Recognition of a HicA family toxin by an antibody Fv

A phenylalanine presents its aromatic ring from a strand of this bacterial HicA family toxin, part of a type II toxin-antitoxin system. Around it lies a site made of strands, loops and a stretch of helix. All structures and outcomes here are computed predictions, with no laboratory measurement behind them.

The target toxin: MATLKIRDINKALLKKGFFSQESDHTFFYLFVNGQKTSIWTKYSHGEKEIGNPLIAQMASQTKLEKDQFMDLIRCPLSKEKYIDILKNNGHIK

The starting Fv: VH: EVQLQESGPSLVKPSQTLSLTCSVTGDSITDHQSNWIRKFPGNKLEYMGYINKFGQLNYNPSLKSRISITRDTSKNQYYLQLNSVTTEDTATYYCARLDGRLYENYWGQGTTLTVSS VL: DVLMTQTPLSLPVSLGDQASISCRSSQSPQHPHEVLQREWYLQKPGQSPKLLIYKVSNRASGVPDRFSGSGSGTDFTLKISRVEAEDLGVYYCFQIRILSYTFGAGTKLELK

The predicted pose of the binder on its target:
Amino acid sequence: MATLKIRDINKALLKKGFFSQESDHTFFYLFVNGQKTSIWTKYSHGEKEIGNPLIAQMASQTKLEKDQFMDLIRCPLSKEKYIDILKNNGHIK
Amino acid sequence: EVQLQESGPSLVKPSQTLSLTCSVTGDSITDHQSNWIRKFPGNKLEYMGYINKFGQLNYNPSLKSRISITRDTSKNQYYLQLNSVTTEDTATYYCARLDGRLYENYWGQGTTLTVSS
Amino acid sequence: DVLMTQTPLSLPVSLGDQASISCRSSQSPQHPHEVLQREWYLQKPGQSPKLLIYKVSNRASGVPDRFSGSGSGTDFTLKISRVEAEDLGVYYCFQIRILSYTFGAGTKLELK
């Protein structure tokens, strides 16, 4: 059973280069060297924790496997390694 | 009940800095994005910028060299500064919450600011 | 930056008329969710703007079903099937893109 606290998600995404914008959800958009990318994710307002279905959705949106996403949030996956993964997989230039 | 209220001077001279306060009650500004919008004479609306719940800033590119948005989370207030104003900055200024939760928006009543010699 | 073209700018009507207001964005959506980030606001004299339609076609709380929204691609439309006196005011379309919020120029709905 895997859960992530929204607080930890916020802290990690901001640290890894995401910029937040509000609308019907809290959206995060990845910027690399000041330039927006096609990489994004979101969660619903009012959530305090998310479980496996939403973790899988956020992993997919950030172009990661689930355990890579868990590593992104929990620190082992650095911003630099994340950007390398995205480049190697052809999701960013 | 969430309420937003703008406050500040109603008259500013050209070349000065416009400074406005949005006071928020009923919710914490650390839970929502804090927006500034203005309405020109003639009814055109312009989105000016935000400070989000994490303190990140986004400004309308047309204002980027002149605008500053800040907040004080202990007072539950956020602020607008617009430098080097001209008569073209005469408008009604609104603070607003546009996050779409429960499909409701909250706007202040607006404050009209005139830039005139 | 994105230009929003809202037409018409003035819409004189008689009560009971059907009304239609259109907005066109100068740029196509960059991400799938941007198509859904389109709203309509009404501002009555002496009031702040009030949300009418969100996510292209959903009515906000308390908005009568004579209001409907539609759209795809670069275009979206608000229709009022039968205009009532309470509907008079200025209508604005609104689009949220990545770090970009844009209002249309406004349409004044007024009696002939």
């Amino acid at each position: 059973m895997a859960t992530l606290k929204i607080r930890d998600i916020n802290k990690a995404l901001l640290k890894k280069g995401f910029f937040s914008q509000e609308s019907d959800h809290t959206f995060f958009y990845l910027f690399v060297n000041g330039q927006k990318t096609s990489i994004w994710t979101k969660y619903s307002h009012g959530e305090k924790e998310i479980g496996n279905p939403l973790i899988a959705q956020m992993a997919s949106q950030t172009k990661l496997e689930k355990d890579q996403f868990m590593d992104l949030i929990r620190c082992p996956l650095s911003k630099e390694k994340y950007i390398d993964i995205l480049k190697n997989n052809g999701h960013i230039k | 009940e969430v309420q937003l209220q703008e406050s500040g001077p109603s008259l500013v001279k050209p070349s000065q800095t416009l400074s406005l306060t949005c006071s928020v009650t009923g919710d914490s500004i650390t839970d929502h994005q804090s927006n500034w919008i203005r309405k020109f004479p003639g009814n055109k609306l312009e989105y000016m910028g935000y400070i989000n719940k994490f303190g990140q800033l986004n400004y309308n590119p047309s204002l980027k060299s002149r605008i500053s948005i800040t907040r004080d989370t202990s007072k539950n207030q956020y602020y607008l500064q617009l430098n080097s104003v001209t008569t073209e900055d005469t408008a009604t200024y609104y603070c607003a919450r546009l996050d779409g939760r429960l499909y409701e928006n909250y706007w202040g009543q607006g404050t009209t600011l005139t830039v005139s010699s | 930056d994105v230009l929003m073209t809202q037409t018409p700018l003035s819409l004189p009507v008689s009560l009971g008329d059907q009304a239609s207001i259109s907005c066109r964005s100068s740029q196509s959506p960059q991400h799938p969710h941007e198509v859904l980030q389109r709203e309509w606001y009404l501002q009555k004299p002496g009031q702040s703007p009030k949300l009418l339609i969100y996510k292209v076609s959903n009515r906000a709380s308390g908005v009568p079903d004579r209001f409907s929204g539609s759209g795809s691609g670069t275009d979206f439309t608000l229709k009022i099937s039968r205009v009532e006196a309470e509907d008079l005011g200025v209508y604005y379309c609104f689009q949220i893109r990545i770090l970009s919020y844009t209002f249309g120029a406004g349409t004044k709905l007024e009696l002939k």

Numbering runs sequentially along each chain, without an antibody numbering scheme. Binder residues are labelled heavy-chain or light-chain, and all others belong to the toxin. The phenylalanine is Phe19, and its strand meets heavy-chain CDR-H2 and light-chain CDR-L3. Each variant is compared with the incumbent, the best design so far.

The first variant combines heavy-chain Asn58Asp and Gly100Ser. The asparagine rests against toxin Phe19, and the glycine grazes Ser23. Together, the replacements produce a large predicted loss in binding. The aspartate only brushes Phe19, the serine finds no lasting partner, and heavy-chain Tyr50 and light-chain Leu99 stop packing on Gln21. A carboxylate probably suits the aromatic neighbour poorly, although either replacement could be responsible.

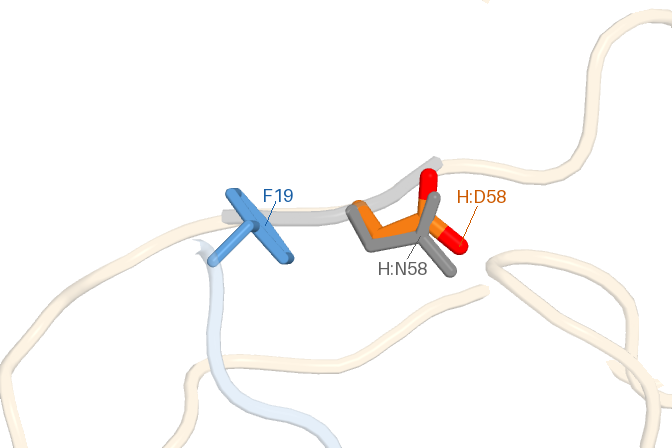
Heavy-chain Asn58Asp beside toxin Phe19, with the old side chain gray, the new one orange and the target blue. Throughout, dashed lines are the polar contacts of just the one model drawn; the text counts only contacts that most of the models share.

Heavy-chain Phe54Val shortens a residue that lies against toxin Asn10, Leu14, Ser20 and Phe28. Predicted binding is greatly weakened relative to the incumbent. Of those partners, valine keeps only Leu14. Hydrophobicity alone seems insufficient where a broad ring spans helix and strands.

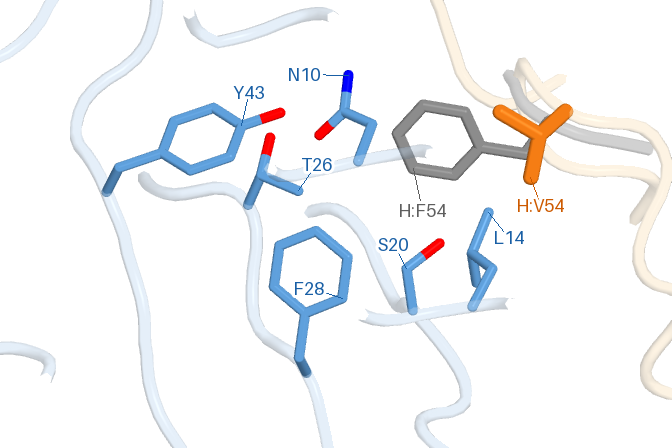
Heavy-chain Phe54Val with toxin Asn10, Leu14, Ser20, Thr26, Phe28 and Tyr43.

Heavy-chain Gln56Tyr comes with heavy-chain Leu98His. The glutamine hydrogen-bonds to the backbone of toxin Phe18 and Ser20 and touches Phe19, while the leucine has no regular partner. Under this pair, the interface is expected to become much weaker. The modelled placement is too uncertain to reveal new contacts. Losing an amide that pairs with the strand may matter, but the histidine cannot be excluded as the cause.

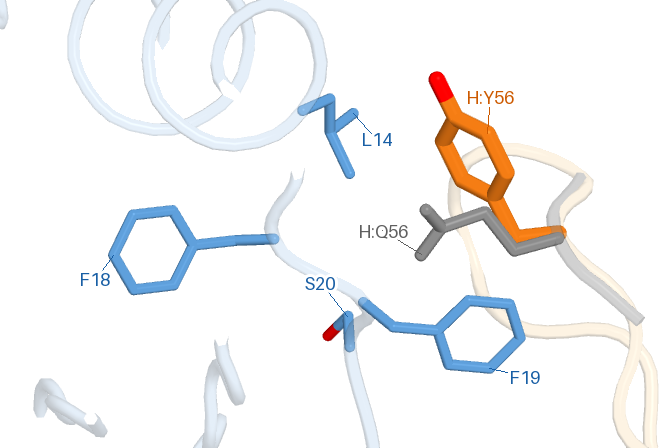
Heavy-chain Gln56Tyr, laid onto the earlier design's pose, with toxin Leu14, Phe18, Phe19 and Ser20.

Heavy-chain Arg101Gly removes a side chain that just reaches toxin His45 and Gly46. Introduced into the incumbent, it produces a predicted loss in binding. Glycine makes no persistent contact. Such faint interactions explain little, and the removal of charge or a loosening of CDR-H3 may contribute.

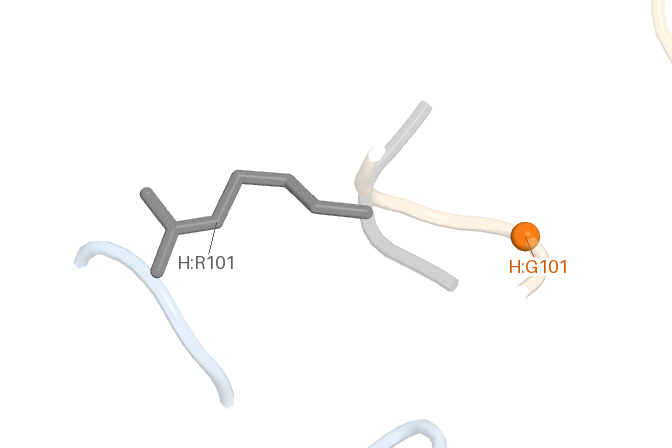
Heavy-chain Arg101Gly, with the old binder laid onto the new pose and no toxin residue near enough to draw.

Light-chain Gln30Glu places a charge where glutamine skims toxin Lys36. Computed binding is essentially unchanged. A salt bridge to Lys36 forms and light-chain Ile96 meets Ser23, but light-chain Leu99 leaves Gln21. The ion pair may only repay the cost of shedding water.

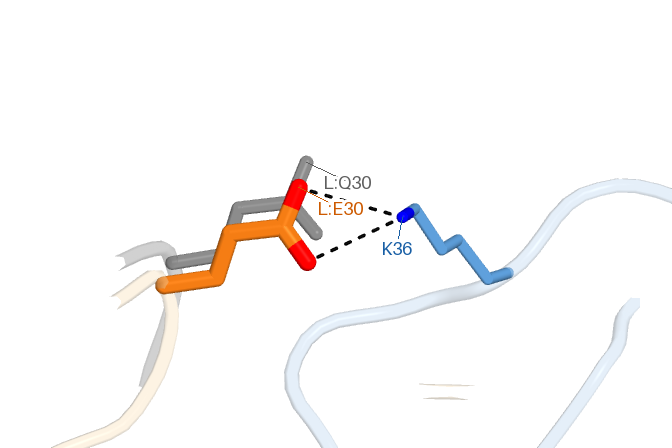
Light-chain Gln30Glu beside toxin Lys36.

Heavy-chain Leu102Lys accompanies light-chain Ile98Pro. The leucine has no stable contact with the toxin, and the isoleucine sits against Tyr29. With these replacements, the modelled interface becomes stronger, and the variant becomes the incumbent. The lysine remains unengaged, while proline touches both Tyr29 and Lys36. Its ring may stiffen CDR-L3 while fitting against the tyrosine, though the pair shares the credit.

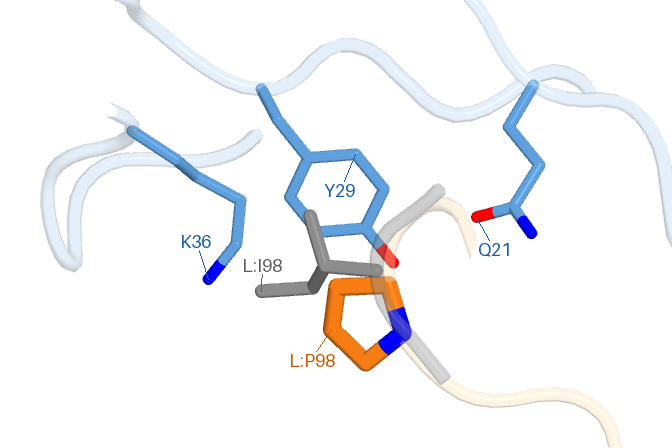
Light-chain Ile98Pro with toxin Gln21, Tyr29 and Lys36.

Heavy-chain Gly100Asp is paired with light-chain Tyr101Lys. The glycine lies at the fringe of toxin Ser23, while the tyrosine packs against Gln21 and hydrogen-bonds to the Glu22 backbone. The combination produces a predicted loss in binding. Lysine preserves both interactions and aspartate finds no steady partner, but heavy-chain Asp99 now approaches the like charge of Glu22. Repulsion is one possible cause. Another is that the loop prefers glycine, which is also replaced in the first variant.

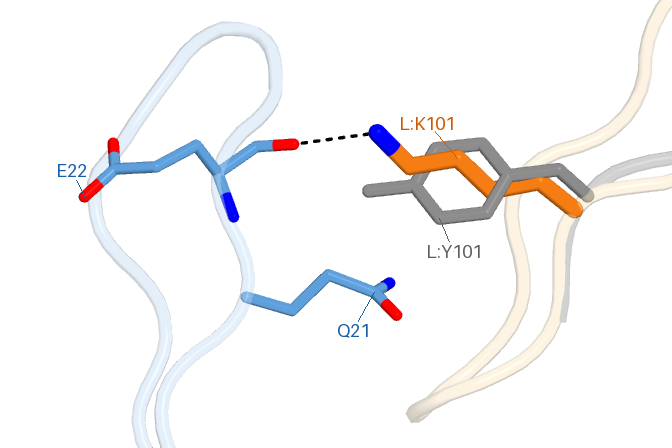
Light-chain Tyr101Lys with toxin Gln21 and Glu22.

Heavy-chain Leu57Ile and light-chain Pro32Glu alter a leucine that grazes toxin Phe19 and a proline with no consistent contact. Predicted binding improves, and both are carried forward. Isoleucine still only brushes Phe19, and glutamate has no regular partner, so the contacts leave this gain unexplained.

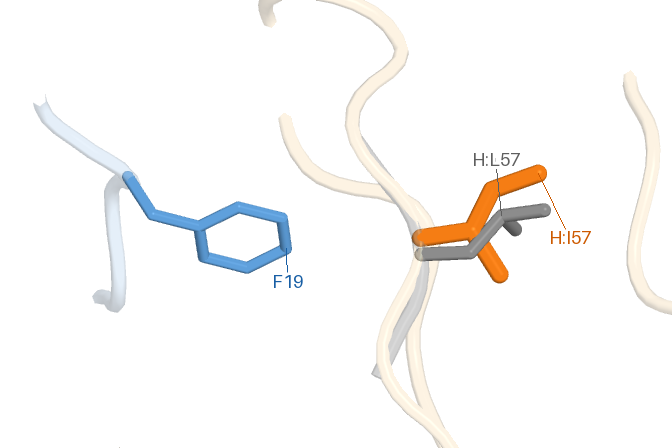
Heavy-chain Leu57Ile beside toxin Phe19.

Light-chain Arg97Leu changes a residue that hydrogen-bonds to toxin Gln21 through its own backbone. The interface is expected to become neither stronger nor weaker. That bond survives, although a few contacts elsewhere lapse. An interaction made by the main chain apparently leaves some freedom in the side chain.

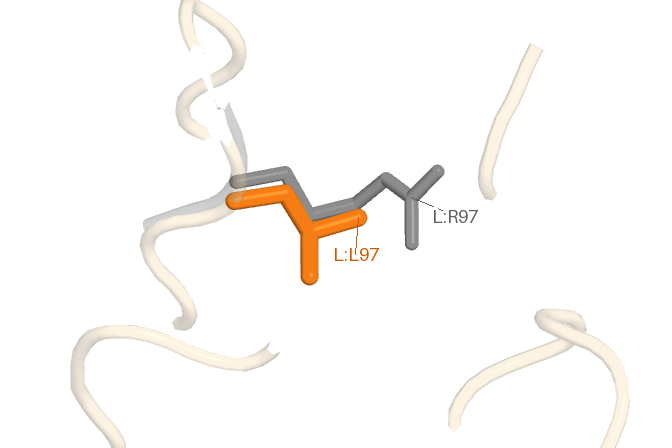
Light-chain Arg97Leu, with no toxin residue near enough to draw.

Heavy-chain Asn52Phe is combined with heavy-chain Arg101Lys. The asparagine hydrogen-bonds to the backbone of toxin Ser20. In the present incumbent, the arginine forms a salt bridge with Glu22 and both packs against and hydrogen-bonds to His45. The pair produces a large predicted loss in binding. Phenylalanine touches Leu14, Ser20, Glu22 and Thr26, but heavy-chain Phe54 loses Leu14 and heavy-chain Tyr50 loses Phe19 and Gln21. Lysine retains only the packing on His45. Crowding by the new ring and the missing polar bonds are both plausible causes.

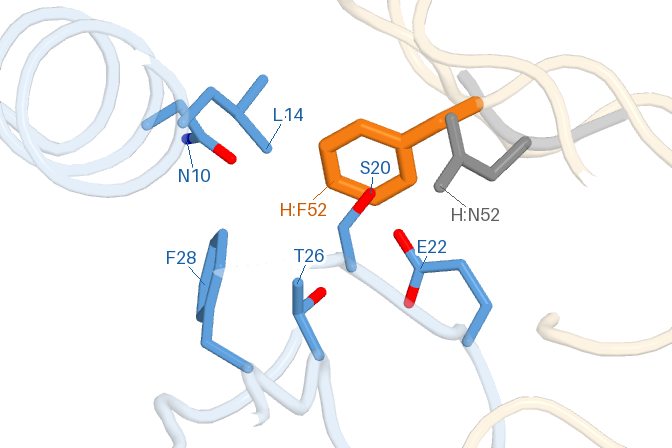
Heavy-chain Asn52Phe with toxin Asn10, Leu14, Ser20, Glu22, Thr26 and Phe28.

Light-chain Gln37Trp replaces an amide that hydrogen-bonds to toxin Ser23 and Asp24. Computed binding stays about level with the incumbent. Tryptophan leans on Asp24, perhaps making up in surface contact for the lost bonds.

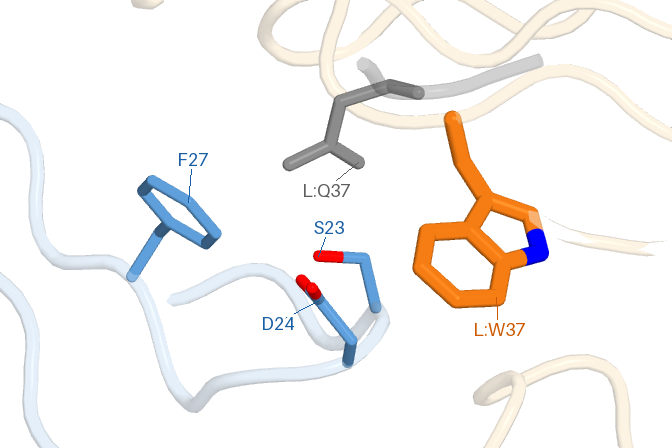
Light-chain Gln37Trp with toxin Ser23, Asp24 and Phe27.

Light-chain Pro98Leu revisits the proline that rests on toxin Tyr29 and Lys36. Under this replacement, the modelled interface becomes weaker. Leucine touches the same partners, yet light-chain Gln37 loses its hydrogen bond to Asp24, and light-chain Tyr101 its bond to the Glu22 backbone. Those bonds also lapse in neutral variants, so proline's advantage more likely lies in shaping the loop.

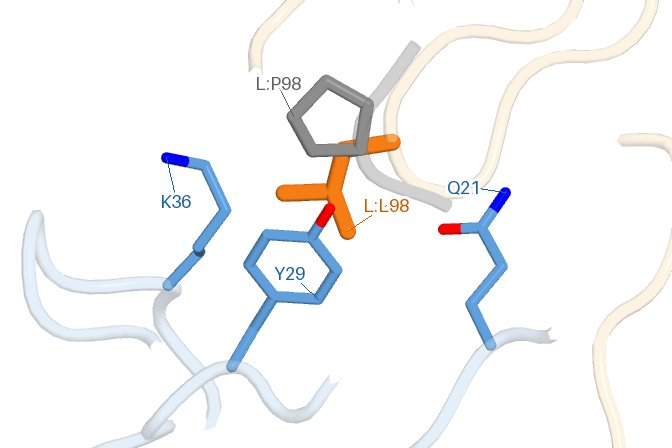
Light-chain Pro98Leu with toxin Gln21, Tyr29 and Lys36.

Light-chain His31Ile comes with light-chain Gln37His. The original histidine touches toxin Trp40, and the glutamine bonds to Ser23 and Asp24. Together they produce no net change in predicted binding. Isoleucine loses hold of Trp40, while the new histidine packs against and hydrogen-bonds to Asp24. Both positions seem tolerant, unless opposing effects cancel.

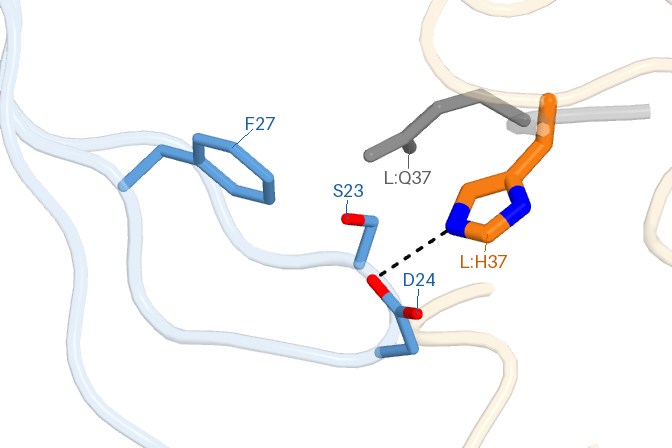
Light-chain Gln37His with toxin Ser23, Asp24 and Phe27.

Heavy-chain Asn58Leu returns to the asparagine lying against toxin Phe19. Predicted binding improves, and this variant becomes the incumbent. Leucine keeps the contact and heavy-chain Lys53 gains packing on Glu22, although the light-chain bonds from Gln37 to Asp24 and from Tyr101 to Glu22 disappear. A nonpolar side chain probably covers the ring better than an amide, consistent with the earlier loss in the variant carrying aspartate.

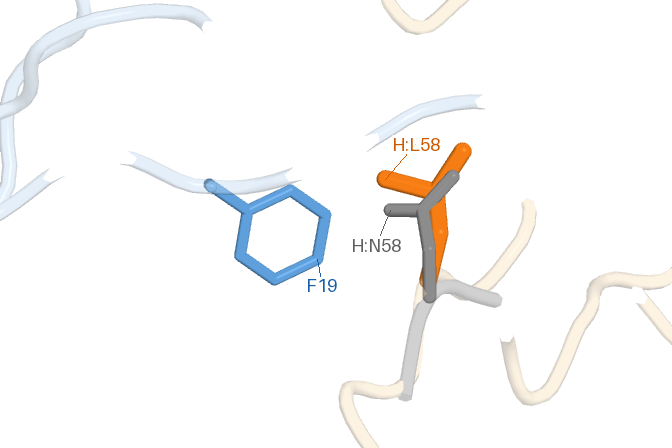
Heavy-chain Asn58Leu beside toxin Phe19.

Light-chain Leu36Trp is joined with light-chain Leu99Lys. The former leucine touches toxin Phe27. The latter lies among Phe19, Gln21, Tyr29 and Phe31, with a hydrogen bond from its backbone to Gln21. The interface is expected to become much weaker. Tryptophan finds no lasting contact, lysine stops packing on Gln21 and Tyr29, and heavy-chain Leu58 loses Phe19. Charge probably disturbs this aromatic patch, though the bulky tryptophan may also be at fault.

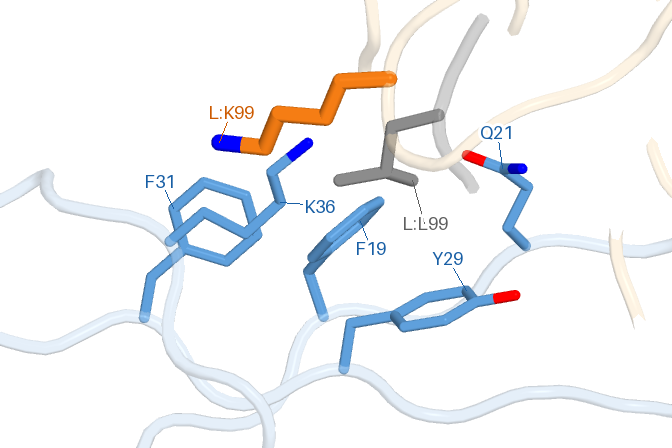
Light-chain Leu99Lys with toxin Phe19, Gln21, Tyr29, Phe31 and Lys36.

The best design carries heavy-chain Leu57Ile, Asn58Leu and Leu102Lys with light-chain Pro32Glu and Ile98Pro. Its predicted binding is far better than that of the starting Fv, and its interface is modelled with confidence.

Its sequence: VH: EVQLQESGPSLVKPSQTLSLTCSVTGDSITDHQSNWIRKFPGNKLEYMGYINKFGQILYNPSLKSRISITRDTSKNQYYLQLNSVTTEDTATYYCARLDGRKYENYWGQGTTLTVSS VL: DVLMTQTPLSLPVSLGDQASISCRSSQSPQHEHEVLQREWYLQKPGQSPKLLIYKVSNRASGVPDRFSGSGSGTDFTLKISRVEAEDLGVYYCFQIRPLSYTFGAGTKLELK

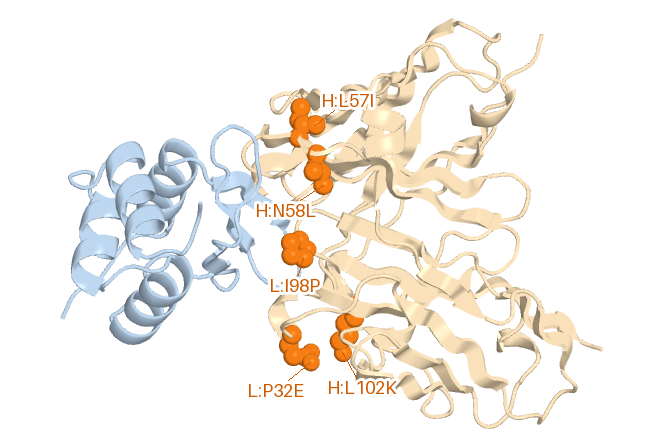
The whole final complex, with the toxin pale blue, the binder pale orange and side chains that differ from the start as orange spheres.

The predictions favor nonpolar cover for the toxin's aromatic residues: leucine at heavy-chain 58 on Phe19, leucine at light-chain 99 among Phe19, Tyr29 and Phe31, and proline at light-chain 98 against Tyr29. Heavy-chain 54 calls for a broad ring reaching Leu14 and Phe28. The favored designs all keep heavy-chain Tyr50, Asn52 and Gln56 to hydrogen-bond with the strand backbone, heavy-chain Lys53 and light-chain Lys55 to pair with Glu22 and Asp24, and heavy-chain Arg101 near His45. Light-chain 30, 37 and 97 appear more permissive. The predictions argue against shrinking heavy-chain Phe54 or Arg101 and, less certainly because those replacements come in pairs, against charge beside Phe19, bulky rings in place of the strand-binding amides, and replacing heavy-chain Gly100.